Interviewer: The target is acetyl-CoA carboxylase from Apilactobacillus, with this sequence: MTNEQTAQLILERALPLFKRELNVQYRFKVVLDHFDEQFNFYMIRYKPGHITRVTPLHHVRSSWIADLEEILDRINQQLKLTVVFAGFEGIKWNSKNTYIQRPKRDAS

The starting antibody Fv, numbered sequentially along each chain, is: VH: QVQLVQSGAEVKKPGASVKVSCKAFGYTFTDYYIHWVRQAPGQGLEWVGWIYPTQGITRYAQKFQGRVTMTRDTSISTAYMELSRLRSDDTAVYYCARGLLSGLKTPIAYWGQGTMVTVSS VL: DIQMTQSPSSVSASVGDRVTIACQASQSISDYLNWYQQRPGKAPQLLIYKASTLQSGVPSRFSGSGSGTDFTLTINSLQPEDFATYYCQQYDRSPLTFGGGTKLEIK

Here is the predicted structure of the unmutated complex.
Amino acid sequence: MTNEQTAQLILERALPLFKRELNVQYRFKVVLDHFDEQFNFYMIRYKPGHITRVTPLHHVRSSWIADLEEILDRINQQLKLTVVFAGFEGIKWNSKNTYIQRPKRDAS
Amino acid sequence: QVQLVQSGAEVKKPGASVKVSCKAFGYTFTDYYIHWVRQAPGQGLEWVGWIYPTQGITRYAQKFQGRVTMTRDTSISTAYMELSRLRSDDTAVYYCARGLLSGLKTPIAYWGQGTMVTVSS
Amino acid sequence: DIQMTQSPSSVSASVGDRVTIACQASQSISDYLNWYQQRPGKAPQLLIYKASTLQSGVPSRFSGSGSGTDFTLTINSLQPEDFATYYCQQYDRSPLTFGGGTKLEIK
């Protein structure tokens, strides 16, 4: 699948889950799976007083950061959500020299 | 400028172990995977494995599983590869190398000078 | 594991010649293929990544092509400094694997 097709598949699975509700927040979560060498995409639904809901969307076999950048840019053009990153500690975007995930030792 | 500086040549007997060091300069050591690749005299290149220094996560080629251990010391920006139960066909130059970019799937681009390990009976 | 088969194992050519080196993967690796040049006594140097992208500082006489399982490295107008061994290498998945190498000898 191309990066465009991947982004469309993720959107196709995310949009039915996204509902406007009082006190509900939606976020994407992207996990770098070092063992399977892939990006795992999830939708996260937060509602105060309720269990956080995590829905798997897609596993992108690529672990190339430039592919992730393109997929996220295409998703963001249609659905703008905050993205939470896990497993990316110490990893930077290829397009810019900033960390994908906030470094714990560099917080100052 | 990125530079990887390896420890000196080693001569070992069969059954011994060897530990090669790889000190990183010119970049943030914990931001990049370190690969180890070996080359027997007159032969091709063979991937041994990688270590991700931030978490110490490793992956080894199956051929070396159980004999190789990759570690790092983040305080001195140094990666290590230890190979145990050496045999004569482990004689090779051992390289450490870093990817071109951050992340796992990126071309290996920056190589150490290599460390010759000779195993002779 | 993905096996990389490289051909020919050696080639002799003259300065100015066009040389083509083939590399075949046992399974599709998409375009996750590197080409390396290694001079005697030196570490490998990255020439091409992602099958066809020239690394910074590599002369334009080098080019790569292919995707899936079949890949080629082409050197147009061979120069004396191109005497070396060339390796293909897949980085689609671990374990990372190299071709057997092609030794280029200048006549």

Designer: All structures and binding effects here are computed rather than measured.

Interviewer: Suppose heavy Q55R were present. Would the antibody become a poorer binder?

Designer: No, it is predicted to be a better one. In CDR-H2, Gln55 only grazes target His34, Gly87 and Glu89. The longer, positively charged arginine forms a salt bridge with Glu89, which probably explains the gain. This variant becomes the running best.

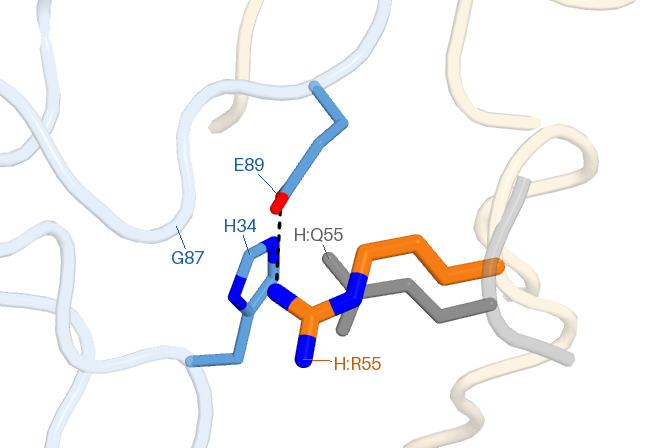
Heavy Q55R near target His34, Gly87 and Glu89, with the old side chain gray, the new one orange and target residues blue. In every panel, a dashed line is a polar contact in that particular model; only those that persist from model to model count as bonds in the text.

Interviewer: Would you classify heavy I57L as affinity-enhancing, affinity-reducing or neutral?

Designer: Neutral, as modelled. Both side chains rest against target His34 from CDR-H2, so this contact seems indifferent to their different branching. The running best keeps Ile57.

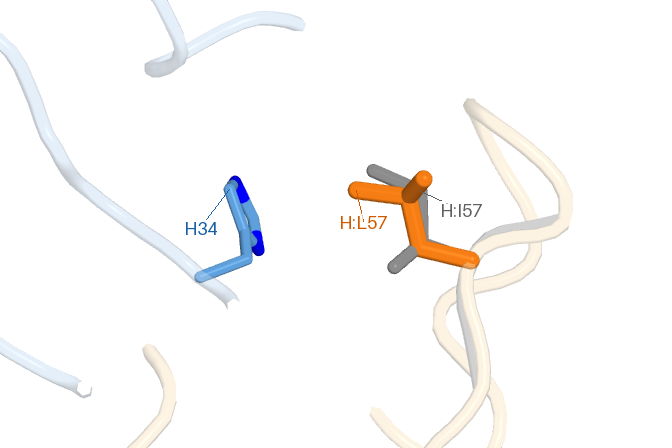
Heavy I57L beside target His34.

Interviewer: How would you characterise the effect of heavy K105P?

Designer: Very unfavourable: predicted binding suffers greatly. Lys105 in CDR-H3 lies against target Glu37 and Ser63 and forms a salt bridge with the glutamate. The proline variant cannot be placed reliably on the target. Proline removes the charge and restricts the backbone, and either could be responsible. Lys105 stays.

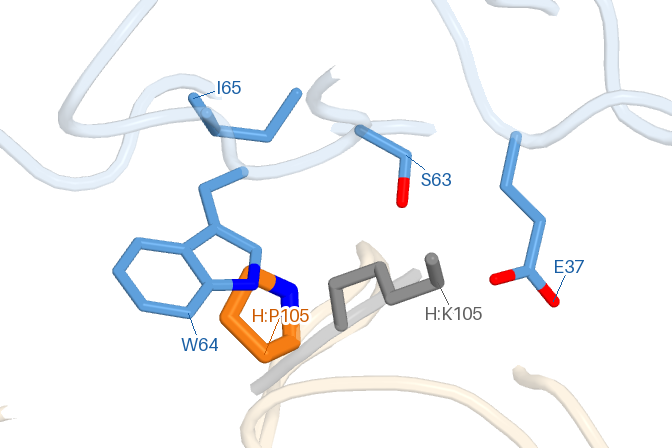
Heavy K105P with target Glu37, Ser63, Trp64 and Ile65.

Interviewer: Is binding preserved, improved or reduced following heavy S102V?

Designer: Sharply reduced, in the prediction. Ser102 in CDR-H3 touches target Lys92 and hydrogen-bonds to its backbone, while its own backbone bonds to target Asn94. Valine yields no dependable structure, but it lacks the hydroxyl and adds a branch, which may suit this polar spot badly. Serine remains.

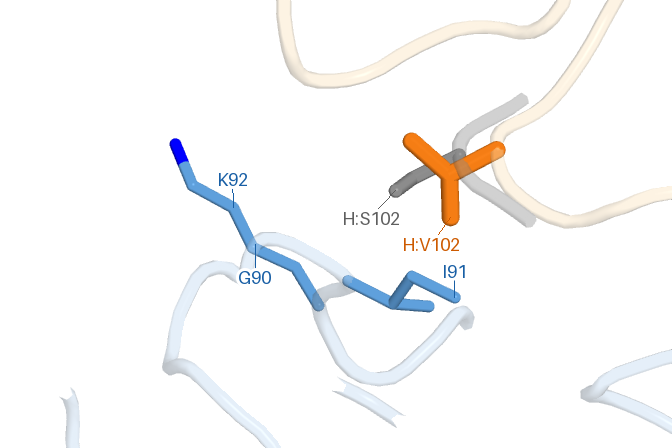
Heavy S102V beside target Gly90, Ile91 and Lys92.

Interviewer: Suppose the antibody carried heavy R55D. Would it bind more poorly?

Designer: Yes, far more poorly, by the computation. Arginine pairs with target Glu89, whereas aspartate would bring a negative charge toward that acid. Repulsion is plausible, though the variant's binding geometry is uncertain. Arg55 is retained.

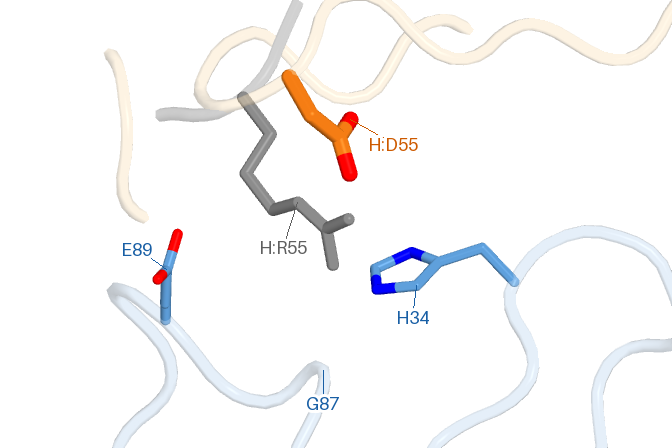
Heavy R55D near target His34, Gly87 and Glu89.

Interviewer: Does heavy Y52D count as affinity-enhancing, affinity-reducing or neutral?

Designer: It is predicted to be affinity-reducing. Tyr52 in CDR-H2 lies against target Ile91 and hydrogen-bonds to the backbone of target Glu89. No clear arrangement emerges with aspartate, which presumably cannot replace the ring against a hydrophobic neighbour. The substitution is dropped.

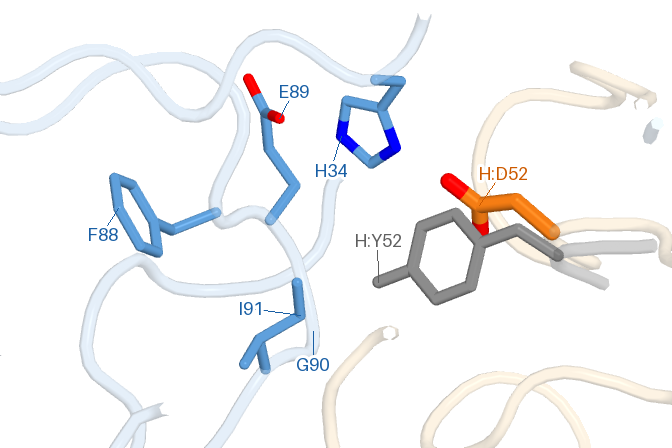
Heavy Y52D with target His34 and Phe88 through Ile91.

Interviewer: What is the effect of heavy Y52F together with heavy L104P?

Designer: Favourable: modelled binding improves. Phe52 gives up the hydrogen bond to target Glu89, but keeps contact with Ile91 and adds Gly90. In CDR-H3, Leu104 touches target Glu37 and Ser63, while Pro104 touches Leu32 and Ser63 and may stiffen the loop. Heavy Arg55 also gains a hydrogen bond to target His34. Neither substitution can be credited alone, and both enter the running best.

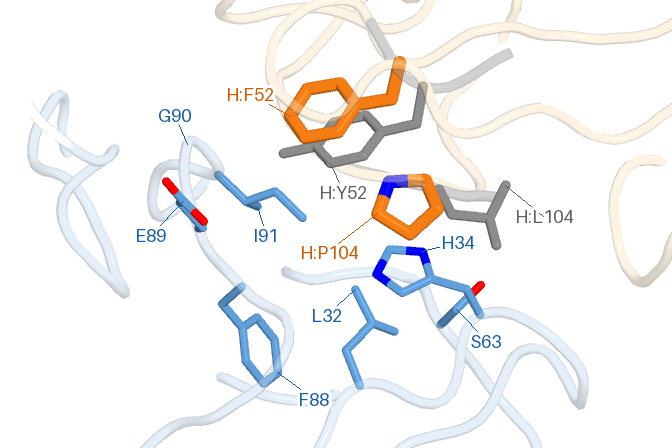
Heavy Y52F and L104P with target Leu32, His34, Ser63 and Phe88 through Ile91.

Interviewer: After heavy S102T, is binding preserved, improved or reduced?

Designer: Predicted binding is reduced. Threonine keeps serine's hydrogen bond to the target Lys92 backbone and adds contact with Ile91, while heavy Trp50 meets target His34. However, the backbone bond to target Asn94 disappears. Since valine also does poorly, a branch close to the backbone may fit badly here even with a hydroxyl. Ser102 stays.

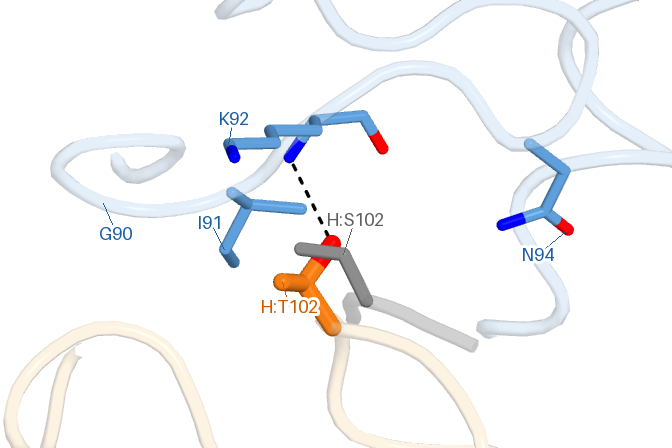
Heavy S102T near target Gly90, Ile91, Lys92 and Asn94.

Interviewer: Suppose light R93K were present. Would that make a poorer binder?

Designer: No, it is expected to be about as good as before. Arg93 in CDR-L3 only brushes target Glu37, so there seems little to lose. Lysine sits near the similarly charged target Arg61 without evident cost. The running best is unchanged.

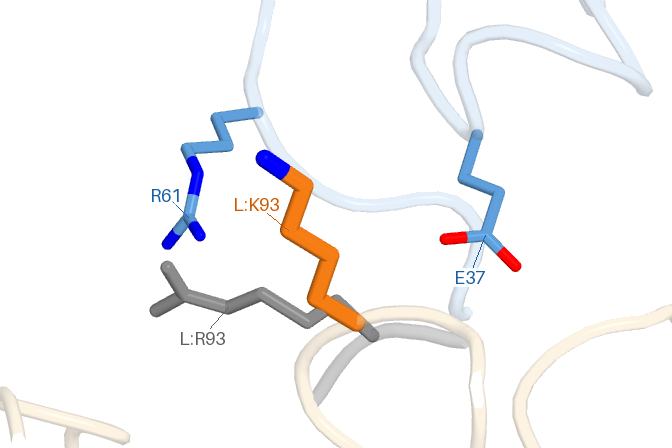
Light R93K with target Glu37 and Arg61.

Interviewer: How do you classify heavy R55D now that heavy Phe52 and Pro104 are in place?

Designer: Affinity-reducing, as computed, though less severely than before. Here Arg55 hydrogen-bonds to target His34, and the shorter aspartate finds no lasting contact. An acid is disfavoured in both backgrounds, perhaps because target Glu89 is nearby. Arginine remains.

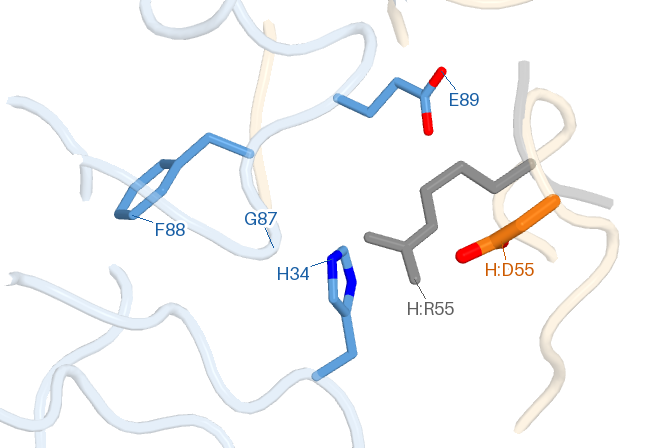
Heavy R55D beside target His34, Gly87, Phe88 and Glu89.

Interviewer: Characterise the effect of heavy T54R.

Designer: Favourable: predicted binding improves. Thr54 in CDR-H2 simply rests on target Glu89. Arginine keeps that contact, hydrogen-bonds to the Glu89 backbone and reaches target Pro103, so its length and hydrogen-bond donors probably help.

The surroundings shift too. Heavy Asp31 gains contact with target Gly90, heavy Tyr33 meets target His34, and heavy Trp50 hydrogen-bonds to target Glu37. Meanwhile, target Lys92 loses its salt bridge with heavy Asp31 and its packing with heavy Ser102, and heavy Arg55 loses its bond to target His34. This variant becomes the running best.

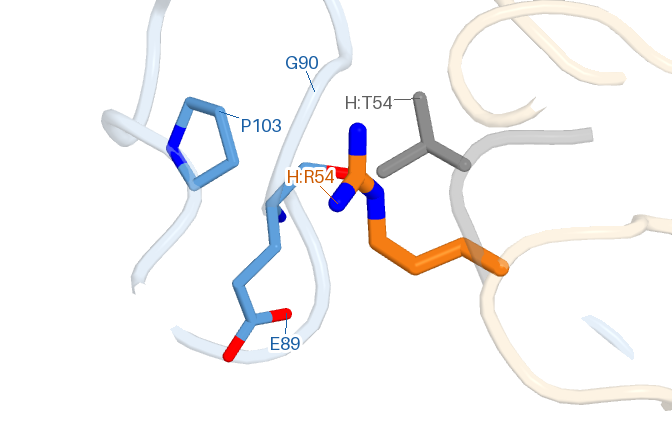
Heavy T54R with target Glu89, Gly90 and Pro103.

Interviewer: Does heavy P107F leave binding preserved, improved or reduced?

Designer: Greatly reduced, as modelled. Both residues contact target Trp64 from CDR-H3. With phenylalanine, however, heavy Leu101 and light Lys50 lose touch with that tryptophan, and heavy Arg59 loses its hydrogen bond to the target Phe35 backbone. The larger ring may crowd its neighbours, or the loop may need proline's rigidity. Pro107 is kept.

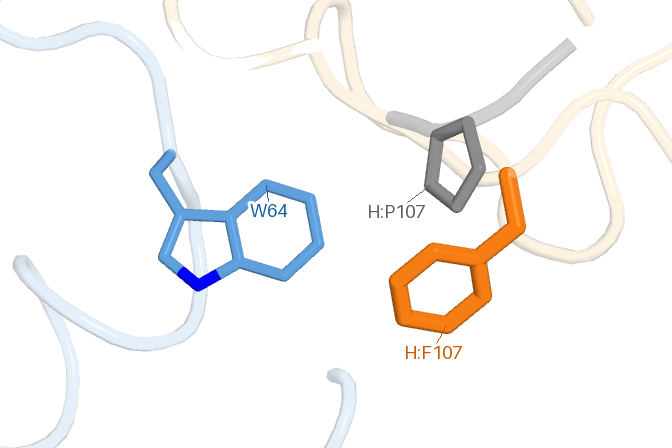
Heavy P107F beside target Trp64.

Interviewer: If heavy L101K were present, would the antibody bind more poorly?

Designer: Yes, according to the prediction. Leu101 in CDR-H3 touches target Trp64 and Asn94, while lysine keeps only Asn94. Heavy Thr106 picks up a contact with the tryptophan, apparently too little to make up for leucine's hydrophobic surface. Lysine is not carried forward.

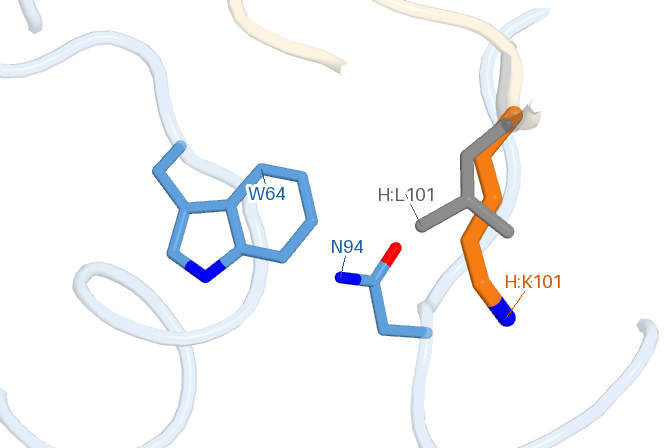
Heavy L101K near target Trp64 and Asn94.

Interviewer: Is heavy L101F affinity-enhancing, affinity-reducing or neutral?

Designer: Affinity-enhancing, as computed. Phenylalanine touches target Trp64 and Asn94 just as leucine does, so the partners alone do not explain the gain. A broad, nonpolar ring may cover the tryptophan better, which would also fit lysine's result. Phe101 joins the running best.

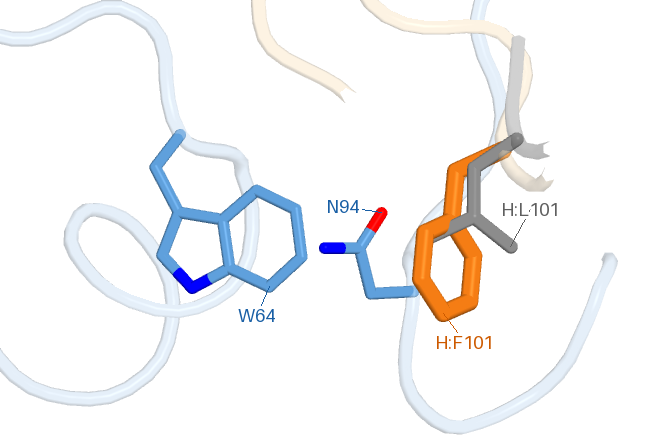
Heavy L101F near target Trp64 and Asn94.

Interviewer: How would you describe the effect of light Y32D?

Designer: Neutral: predicted binding is essentially unaltered. Tyr32 in CDR-L1 lies against target Trp64 and hydrogen-bonds to target Asp67, while aspartate holds no stable contact. Light Tyr91 also leaves the tryptophan, and heavy Arg55 comes to rest on target His34. The contacts do not explain why these losses cost so little. The running best keeps Tyr32.

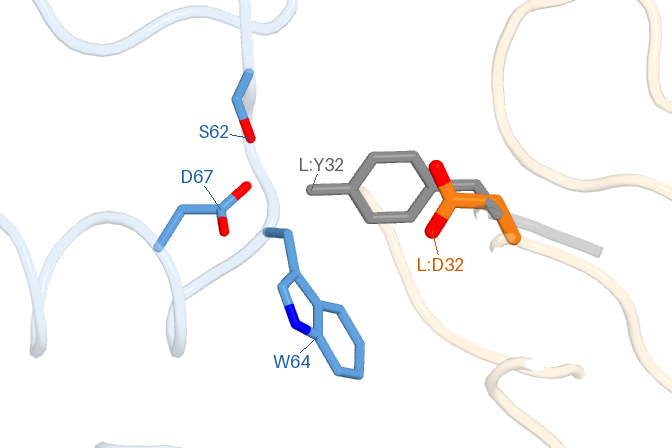
Light Y32D with target Ser62, Trp64 and Asp67.

Interviewer: Is binding preserved, improved or reduced following heavy D31L plus light Y32T?

Designer: It is predicted to be much reduced, and no trustworthy bound structure emerges. Asp31 in CDR-H1 touches target Gly90 and Tyr99, hydrogen-bonds to that tyrosine and forms a salt bridge with target Lys92. Leucine can make neither polar interaction, and threonine probably lacks light Tyr32's reach to target Trp64 and Asp67. The tolerance of light Y32D points toward heavy D31L as the cause, but this variant does not separate them. Neither is kept.

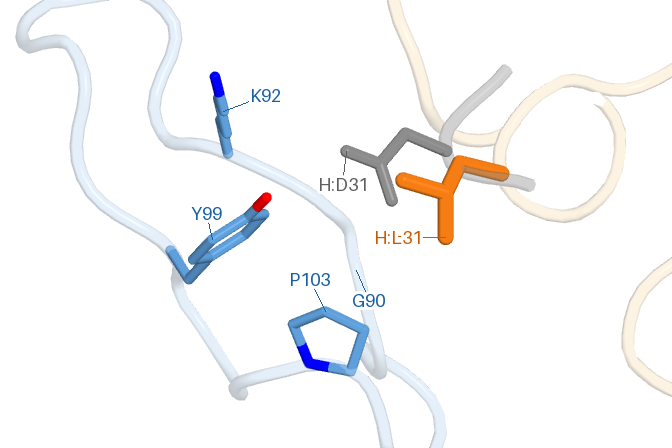
Heavy D31L near target Gly90, Lys92, Tyr99 and Pro103.

Interviewer: Suppose heavy R59Y were present. Would binding be poorer?

Designer: No, it is modelled as about the same. Arg59 in CDR-H2 forms a salt bridge with target Glu37 and hydrogen-bonds to the target Phe35 backbone. Tyrosine has no persistent partner, and heavy Pro104 loses target Ser63. A new hydrogen bond from the light Ser94 backbone to target Glu37 may partly compensate. Arg59 stays.

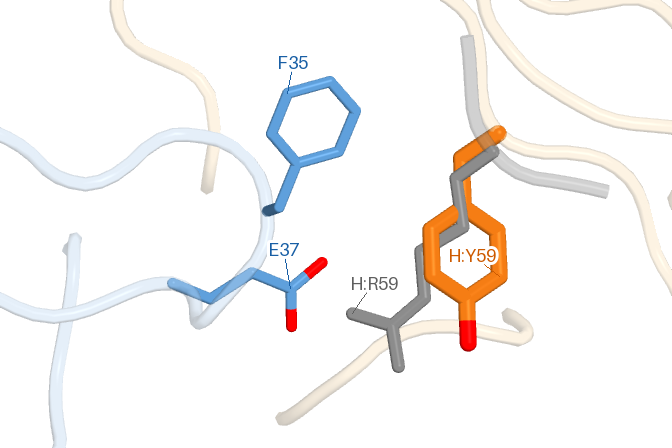
Heavy R59Y beside target Phe35 and Glu37.

Interviewer: Which design is best overall?

Designer: The one carrying heavy Y52F, T54R, Q55R, L101F and L104P. It is predicted to bind far better than the starting antibody, with a confidently modelled interface. Its sequence is: VH: QVQLVQSGAEVKKPGASVKVSCKAFGYTFTDYYIHWVRQAPGQGLEWVGWIFPRRGITRYAQKFQGRVTMTRDTSISTAYMELSRLRSDDTAVYYCARGLFSGPKTPIAYWGQGTMVTVSS VL: DIQMTQSPSSVSASVGDRVTIACQASQSISDYLNWYQQRPGKAPQLLIYKASTLQSGVPSRFSGSGSGTDFTLTINSLQPEDFATYYCQQYDRSPLTFGGGTKLEIK

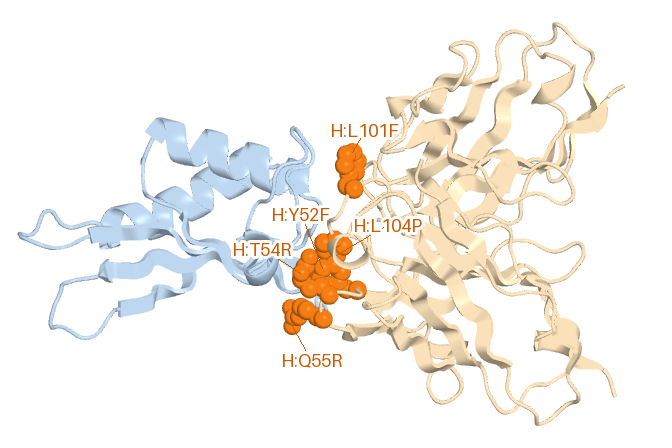
The whole final complex, with the target pale blue, the antibody pale orange and side chains that differ from the start as orange spheres.

Interviewer: What does this target want from a binder?

Designer: The predictions favour hydrophobic cover around target Trp64, with an aromatic ring at heavy 101 and a compact proline at heavy 107. Heavy Lys105 and light Tyr32, Lys50 and Tyr91 complete that patch.

Along target Glu89 to Ile91, they favour arginines at heavy 54 and 55, although Arg55 holds no steady contact in the final model. An aromatic ring suits heavy 52, where phenylalanine does well in combination with proline at heavy 104. Near target Lys92 and Tyr99, they favour keeping the small, unbranched heavy Ser102 and probably the acidic heavy Asp31.

They disfavour aspartate at heavy 52 or 55, lysine at heavy 101, valine or threonine at heavy 102, proline at heavy 105 and a bulky ring at heavy 107. Heavy 57 and 59 and light 32 and 93 each tolerate a substitution, so even a modelled salt bridge or hydrogen bond can be dispensable for predicted binding.